# Nanobody design against a Cyanobacterium DUF7734 domain-containing protein

Target sequence: MNNLLFKIEEYSKDNPQLVVVVQAQDNGQNLEIMTFRGFSSNLTGATEYDPDLPVLSSSGIILSVDLLQAPYNPVNPQYIQQNLTPAQFEANFLS

Starting nanobody, numbered sequentially along the chain: DVQLVESGGGLVQPGGSLRLSCAASGRTDIIKTMGWFRQAPGKEREFIGAIFWKAGSTYYALSEKGRFTISRDNSKNTLYLQMNSLRPEDTAVYYCAASEGYGGERESDFAYWGQGTLVTVSS

Computed backbone of the complex, before any changes:
Amino acid sequence: MNNLLFKIEEYSKDNPQLVVVVQAQDNGQNLEIMTFRGFSSNLTGATEYDPDLPVLSSSGIILSVDLLQAPYNPVNPQYIQQNLTPAQFEANFLS
Amino acid sequence: DVQLVESGGGLVQPGGSLRLSCAASGRTDIIKTMGWFRQAPGKEREFIGAIFWKAGSTYYALSEKGRFTISRDNSKNTLYLQMNSLRPEDTAVYYCAASEGYGGERESDFAYWGQGTLVTVSS
């Protein structure tokens, strides 16, 4: 599961104009993760981020992936693609 | 509203270093991204780089060659630009900018702007 987030981070490096928003579940909590230019940030809480901890643990599950043109404005998002499954995301990277 | 004030510009010799500051005030709770642009005479404003305000991660223009470093001090609501190995072509007005969204590098992606601080690199 962490392998997919790594692939998303690599995709965002190769596509620096895009923001990838990931809906995930980890330890019973729903997470919204934003990936931009290889960096993933947890948008779910307002607490200070710990850079020594992974955004998604090894048991975390990615539920869906959204693609947007940067910048990502959560109030008025401009999706390129929305609600991609993990399988659909992998298909896009294998083309 | 959000107010941004740059400082630290001035005259510096080639090869020198300079640190610019940008103090943010007002409704800083809405800021998601802060960044630096510059505008040389006769040119468009050029994106240098930005920082995600809460997380602290940075990103830079694809053309950036590693001489500039962006940081921030959240306790002071202050953004920094450390410029090293300065060259005459770095002469420009440097602008601090802020956005309510995440990411972006175009001038139109940033809603709030400072008045700019002049950096002159000359012997």

All structures and binding effects here come from computed predictions of the complex, and none is measured.

## CDR2 and CDR3 around target M34 and F36

With F to S at position 52, predicted binding to the target is severely impaired. In the starting design, which is the parent until a candidate improves on it, F52 of CDR2 rests against the target strand residues M34 and F36. With serine, the complex has no reliable predicted arrangement. A small polar side chain probably leaves this hydrophobic patch uncovered.

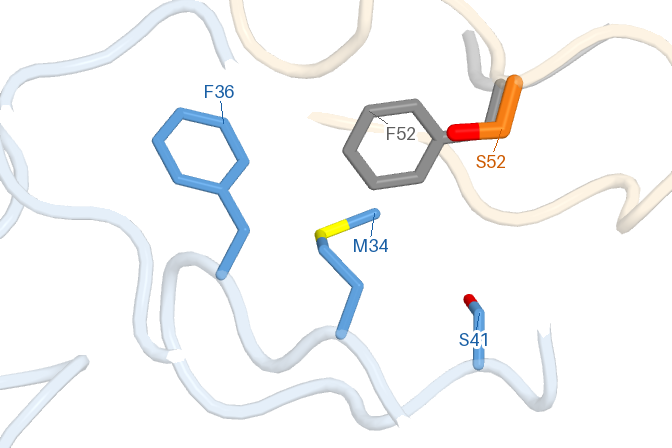
F to S at position 52, with the old side chain in gray, the new one in orange, and target M34, F36 and S41 in blue. In every panel, a dashed line is a polar contact in that particular model; the text goes by what most predictions agree on, which may be fewer bonds.

The candidate with Y to V at position 102 is built from the same parent, and it is predicted to be much the weaker binder. In CDR3, Y102 lies against target M34, L43, Y72 and P74, and its backbone hydrogen-bonds to that of Y72. The valine candidate cannot be placed with confidence. Valine is hydrophobic, but likely too short to span these residues.

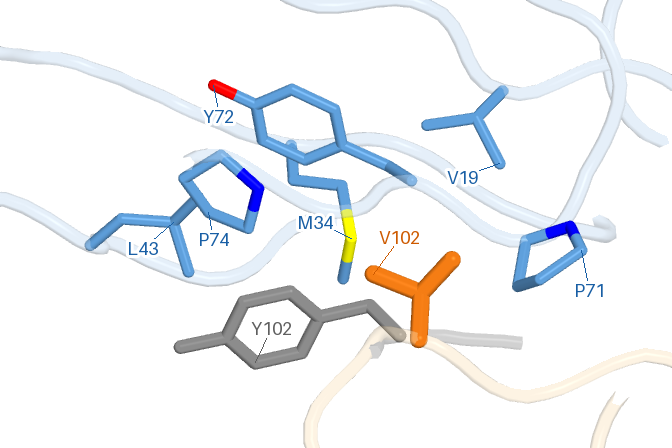
Y to V at position 102, overlaid on the parent's pose, with target M34, L43, Y72 and P74.

Where G to E is made at position 104, the binder's predicted affinity falls sharply. This CDR3 glycine only grazes target F36, A70 and P71, and the glutamate candidate yields no dependable contacts to compare. There may be little room for a side chain, or the loop may need a backbone shape that glycine adopts most easily.

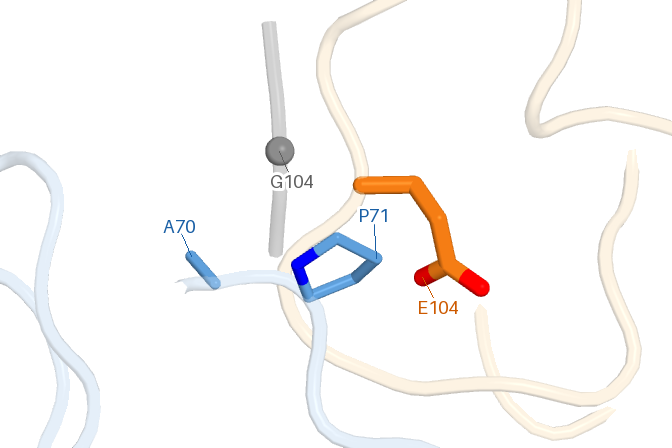
G to E at position 104, near target A70 and P71.

In our computational screen, Y to I at position 102 is predicted to weaken binding greatly. The tyrosine's fit among target M34, L43, Y72 and P74 gives way to an uncertain complex. Isoleucine is a carbon larger than valine but still lacks a broad, flat ring, which suggests that hydrophobic character alone is insufficient here.

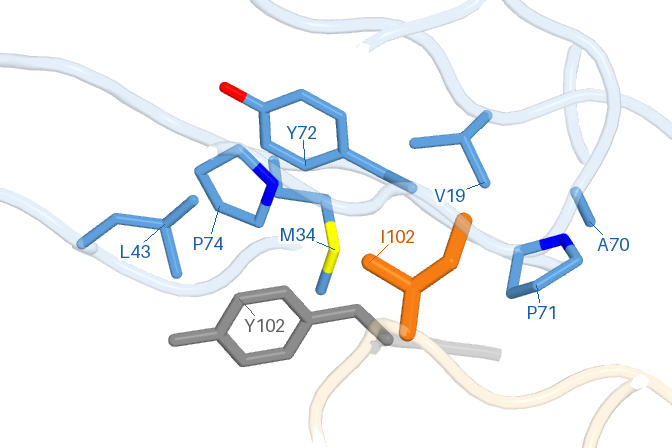
Y to I at position 102, overlaid on the parent's pose, with target M34, L43, Y72 and P74.

Think of Y to Q at position 59 as a large downgrade to predicted binding. The parent's Y59, in CDR2, sets its aromatic side chain against target F36, whereas the glutamine candidate finds no convincing position on the target. A flexible polar amide is probably a poor substitute for a ring beside phenylalanine.

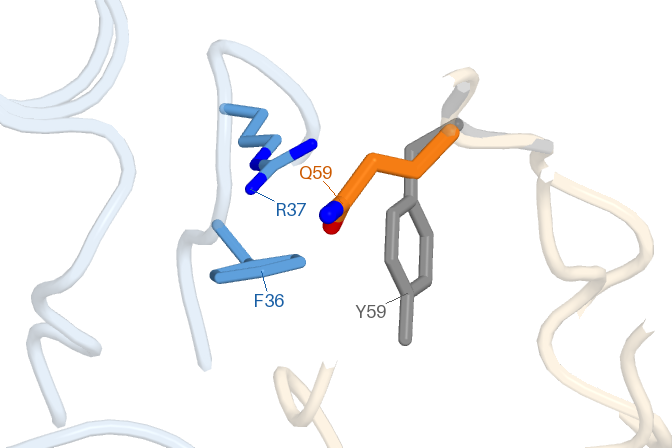
Y to Q at position 59, overlaid on the parent's pose, with target F36 and R37.

Under Y to R at position 59, modelled binding is badly impaired. No trustworthy structure shows what replaces the contact with target F36. Arginine might be repelled by nearby target R37, but neutral glutamine also fares poorly, so loss of the ring is the simpler inference.

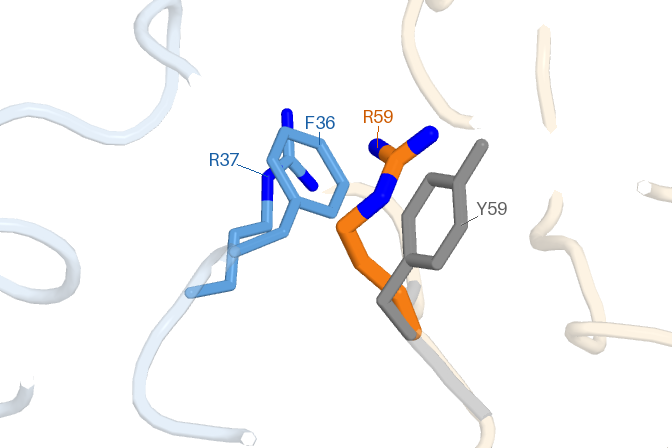
Y to R at position 59, overlaid on the parent's pose, with target F36 and R37.

Built from the parent with G to N at position 104, the next candidate is by far the weaker binder in the prediction. Its placement is doubtful, so the fate of glycine's faint contacts with target F36, A70 and P71 is unknown. Asparagine is uncharged and smaller than glutamate, which argues against charge as the main obstacle.

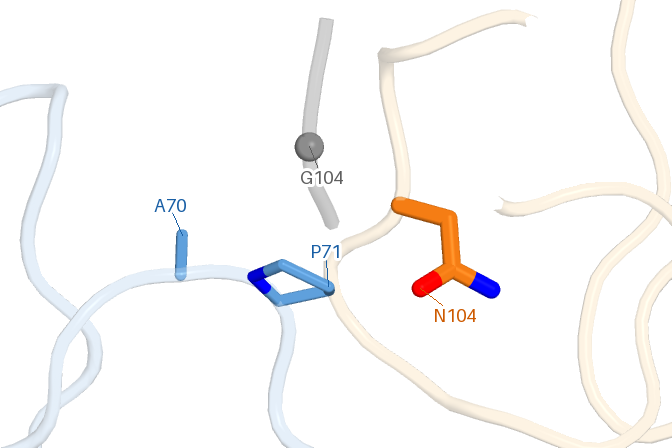
G to N at position 104, near target A70 and P71.

Where F to W is made at position 52, computed affinity drops steeply. Tryptophan keeps the aromatic character that F52 presents to target M34 and F36, yet the complex is no longer modelled reliably. Its double ring may be too bulky. Together with serine, it suggests a site that needs a hydrophobic side chain of limited size.

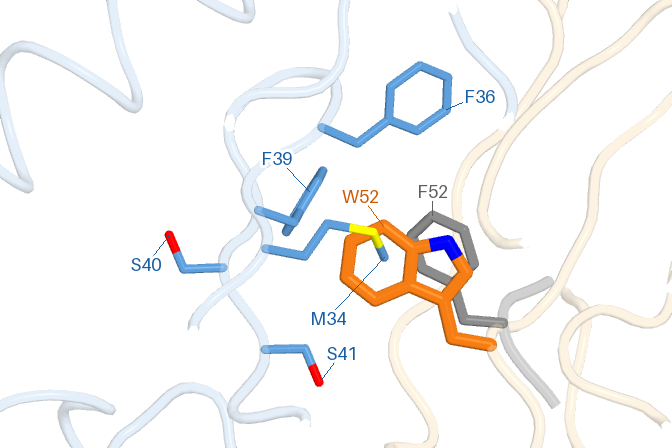
F to W at position 52, with target M34, F36, F39, S40 and S41.

Our screen predicts that G to F at position 104 weakens binding by a wide margin. Glycine's neighbours, target F36, A70 and P71, are nonpolar, but offering them a phenyl ring produces no credible complex. Charged, polar and aromatic replacements all fare badly, so glycine's small size or backbone freedom probably matters more than its sparse contacts imply.

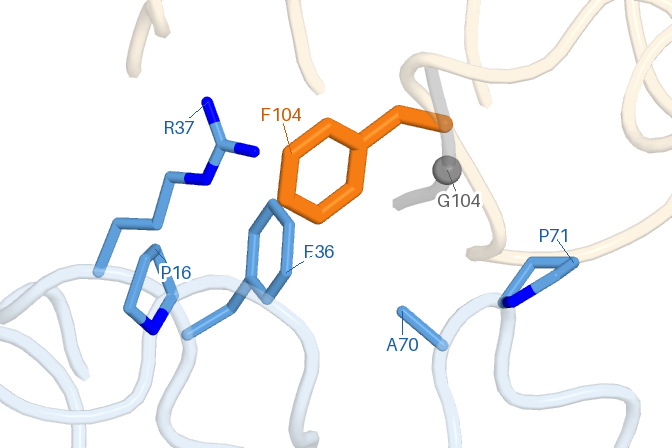
G to F at position 104, overlaid on the parent's pose, with target P16, F36, R37, A70 and P71.

## CDR2 beside target S41

Think of S to N at position 57 as an upgrade to predicted binding. In CDR2, S57 only brushes target S41, while the longer asparagine reaches target F39 and Y49. Its flat amide can lie against aromatic rings while remaining polar, and this added contact plausibly accounts for the gain. The candidate becomes the parent, carrying N57 forward.

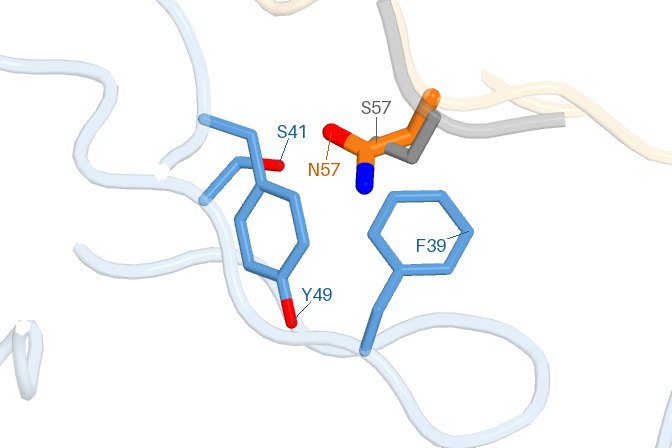
S to N at position 57, with target F39, S41 and Y49.

## CDR3 along the target loop from P71 to P74

With G to Y at position 101, computed binding to the target is impaired. The parent's G101 makes only glancing contact with target Y72 and N73, whereas tyrosine settles against target P71 and N73. These closer contacts do not explain the loss, though the large, rigid ring may be awkward for CDR3 to accommodate. The change is dropped.

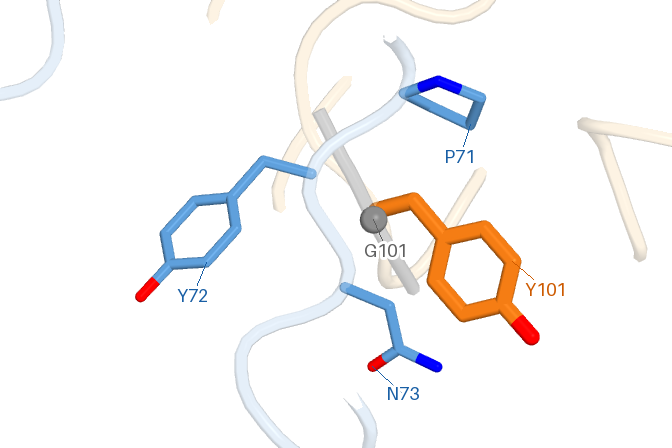
G to Y at position 101, with target P71, Y72 and N73.

The candidate with Y to Q at position 102 is built from the N57 parent, and it is expected to bind far more weakly. Its position on the target is unresolved. Glutamine has more reach than valine or isoleucine, but its polar end presumably cannot replace the ring among target M34, L43, Y72 and P74.

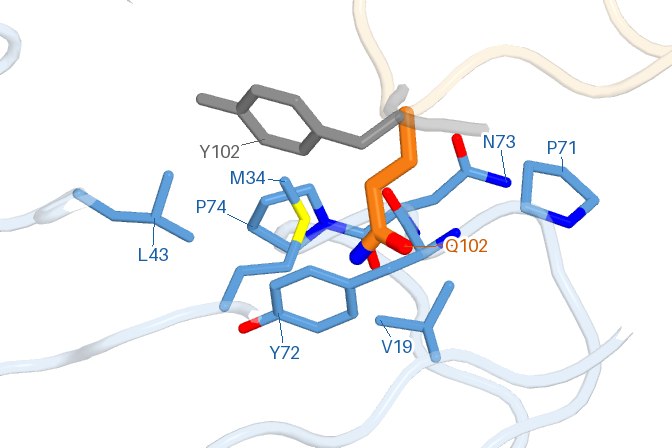
Y to Q at position 102, overlaid on the parent's pose, with target M34, L43, Y72 and P74.

Where Y to L is made at position 102, modelled affinity plunges, and the parent keeps its tyrosine. The prediction is too uncertain to show whether leucine still meets target M34, L43, Y72 or P74. Leucine does not branch next to the backbone as valine and isoleucine do, so the missing tyrosine side chain is a likelier common cause than branching.

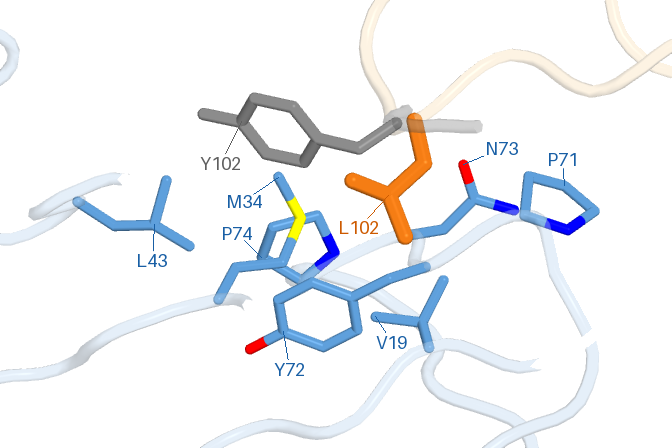
Y to L at position 102, overlaid on the parent's pose, with target M34, L43, Y72 and P74.

In our computational screen, G to L at position 101 is predicted to strengthen binding. Where glycine skims target Y72 and N73, leucine sits against target P71 and N73. Tyrosine reaches the same residues, so the contacts alone do not separate the two outcomes. A smaller aliphatic side chain may cover the proline with less strain on the loop. This candidate, with N57 and L101, is the new parent.

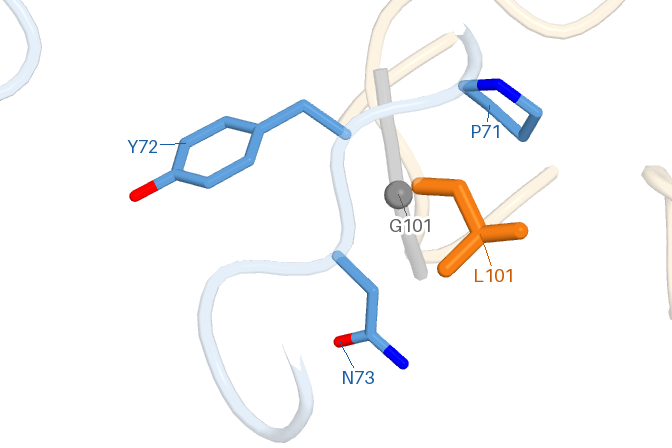
G to L at position 101, with target P71, Y72 and N73.

## CDR2 over the target strands

Think of F to L at position 52 as a step up in predicted binding. In the current parent, F52 touches target M34, F36 and F39. Leucine keeps M34 and F39 but gives up F36, so extra contact is not the explanation. It may simply fit more comfortably, being hydrophobic where serine is polar and compact where tryptophan is bulky. L52 joins N57 and L101 in the parent.

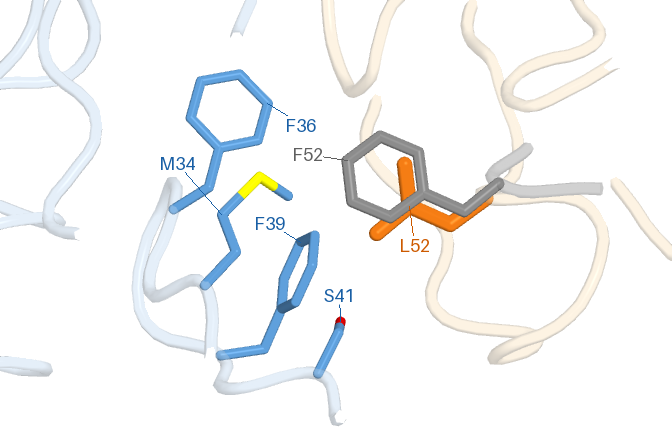
F to L at position 52, with target M34, F36, F39 and S41.

Under T to W at position 58, predicted binding is impaired, and the parent stays as it is. Threonine and tryptophan alike make only marginal contact with target F39, which leaves the loss unexplained. The large ring gains no partner, and might disturb CDR2 between the binder's N57 and Y59.

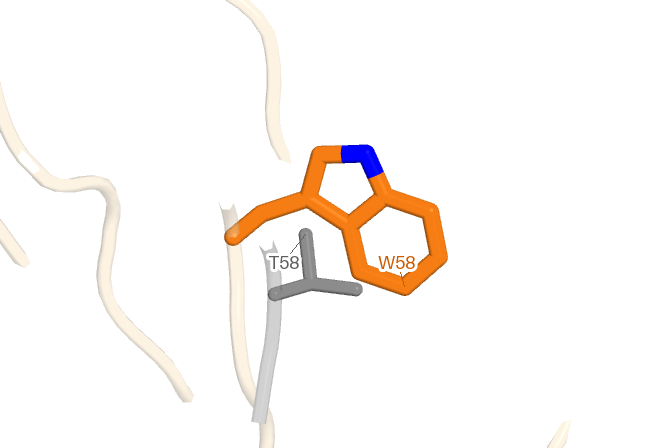
T to W at position 58, with no target residue near enough to be drawn.

## CDR3 at target R37 and Y72

The candidate with E to Y at position 105 is built from the parent, and its predicted binding is neither clearly stronger nor weaker. E105 forms a salt bridge with target R37, whereas tyrosine leans against that arginine. Elsewhere, binder Y59 gains contact with target R37, binder L62 meets target P16, and binder R106 hydrogen-bonds to the backbone of target A70. These gains may roughly offset the lost charge pair. The parent keeps E105.

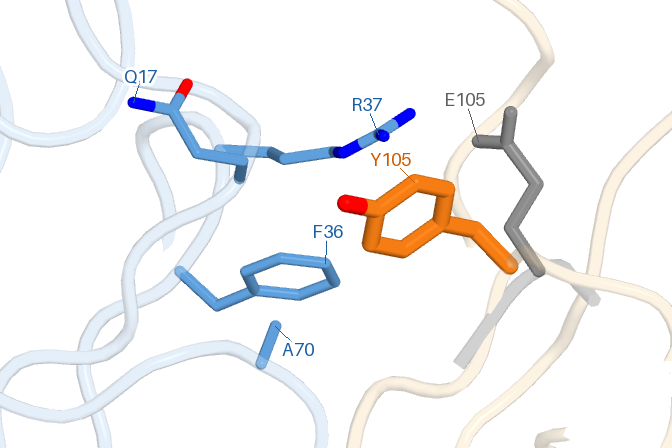
E to Y at position 105, with target Q17, F36, R37 and A70.

Where Y to V at position 102 is made in the parent carrying L52, N57 and L101, predicted affinity falls a long way. This time the complex can be interpreted. Valine retains the backbone hydrogen bond to target Y72 and contact with M34 and Y72, but no longer reaches target L43 or P74. Binder L52 also loses target M34. The backbone bond appears insufficient without the ring's reach, and the change is not kept.

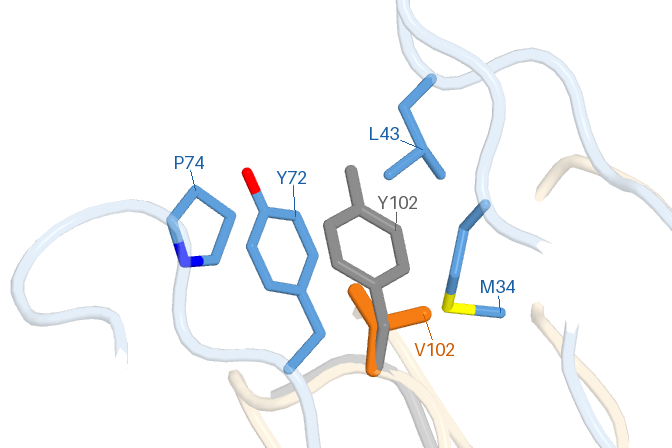
Y to V at position 102, with target M34, L43, Y72 and P74.

## The interface as a whole

The best design combines F to L at position 52, S to N at position 57 and G to L at position 101. It is predicted to bind far better than the starting nanobody, and its interface is modelled with confidence.

Final sequence: DVQLVESGGGLVQPGGSLRLSCAASGRTDIIKTMGWFRQAPGKEREFIGAILWKAGNTYYALSEKGRFTISRDNSKNTLYLQMNSLRPEDTAVYYCAASELYGGERESDFAYWGQGTLVTVSS

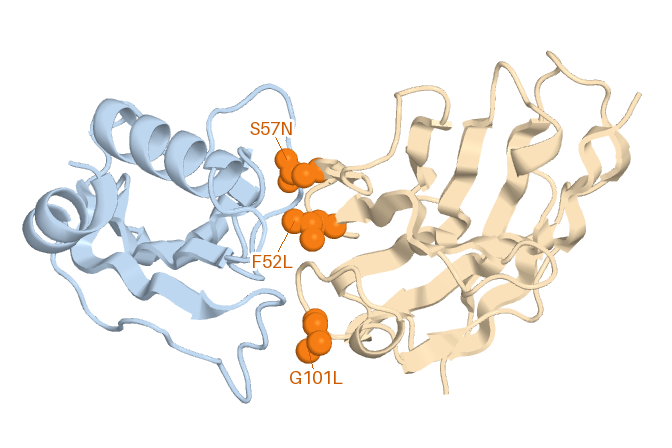
The final complex, with the target in pale blue, the binder in pale orange and the side chains that differ from the start as orange spheres.

The predictions favor a binder that covers the target's hydrophobic strand residues with CDR2 and its P71 to P74 loop with CDR3. In CDR3, they favor tyrosine at 102, spanning target M34, L43, Y72 and P74, together with glycine at 104 and leucine at 101 against target P71 and N73.

In CDR2, they favor a medium-sized hydrophobic residue at 52 for target M34 and F39, and an aromatic ring at 59 for target F36 and F39. Asparagine suits 57, where in the final complex it touches target F39 and hydrogen-bonds to S41.

Around this core, binder Y60 makes a backbone hydrogen bond with target R37, and binder D109 contacts target P71. Position 105 can meet target R37 with either glutamate or tyrosine at little predicted difference.

The predictions disfavor replacing Y102 with an aliphatic or amide side chain, adding a side chain at 104, and putting glutamine or arginine at 59 or serine at 52. They also weigh against oversized rings: tryptophan at 52 or 58, and tyrosine at 101. Where there is room to add contact, they favor a modest increase in size.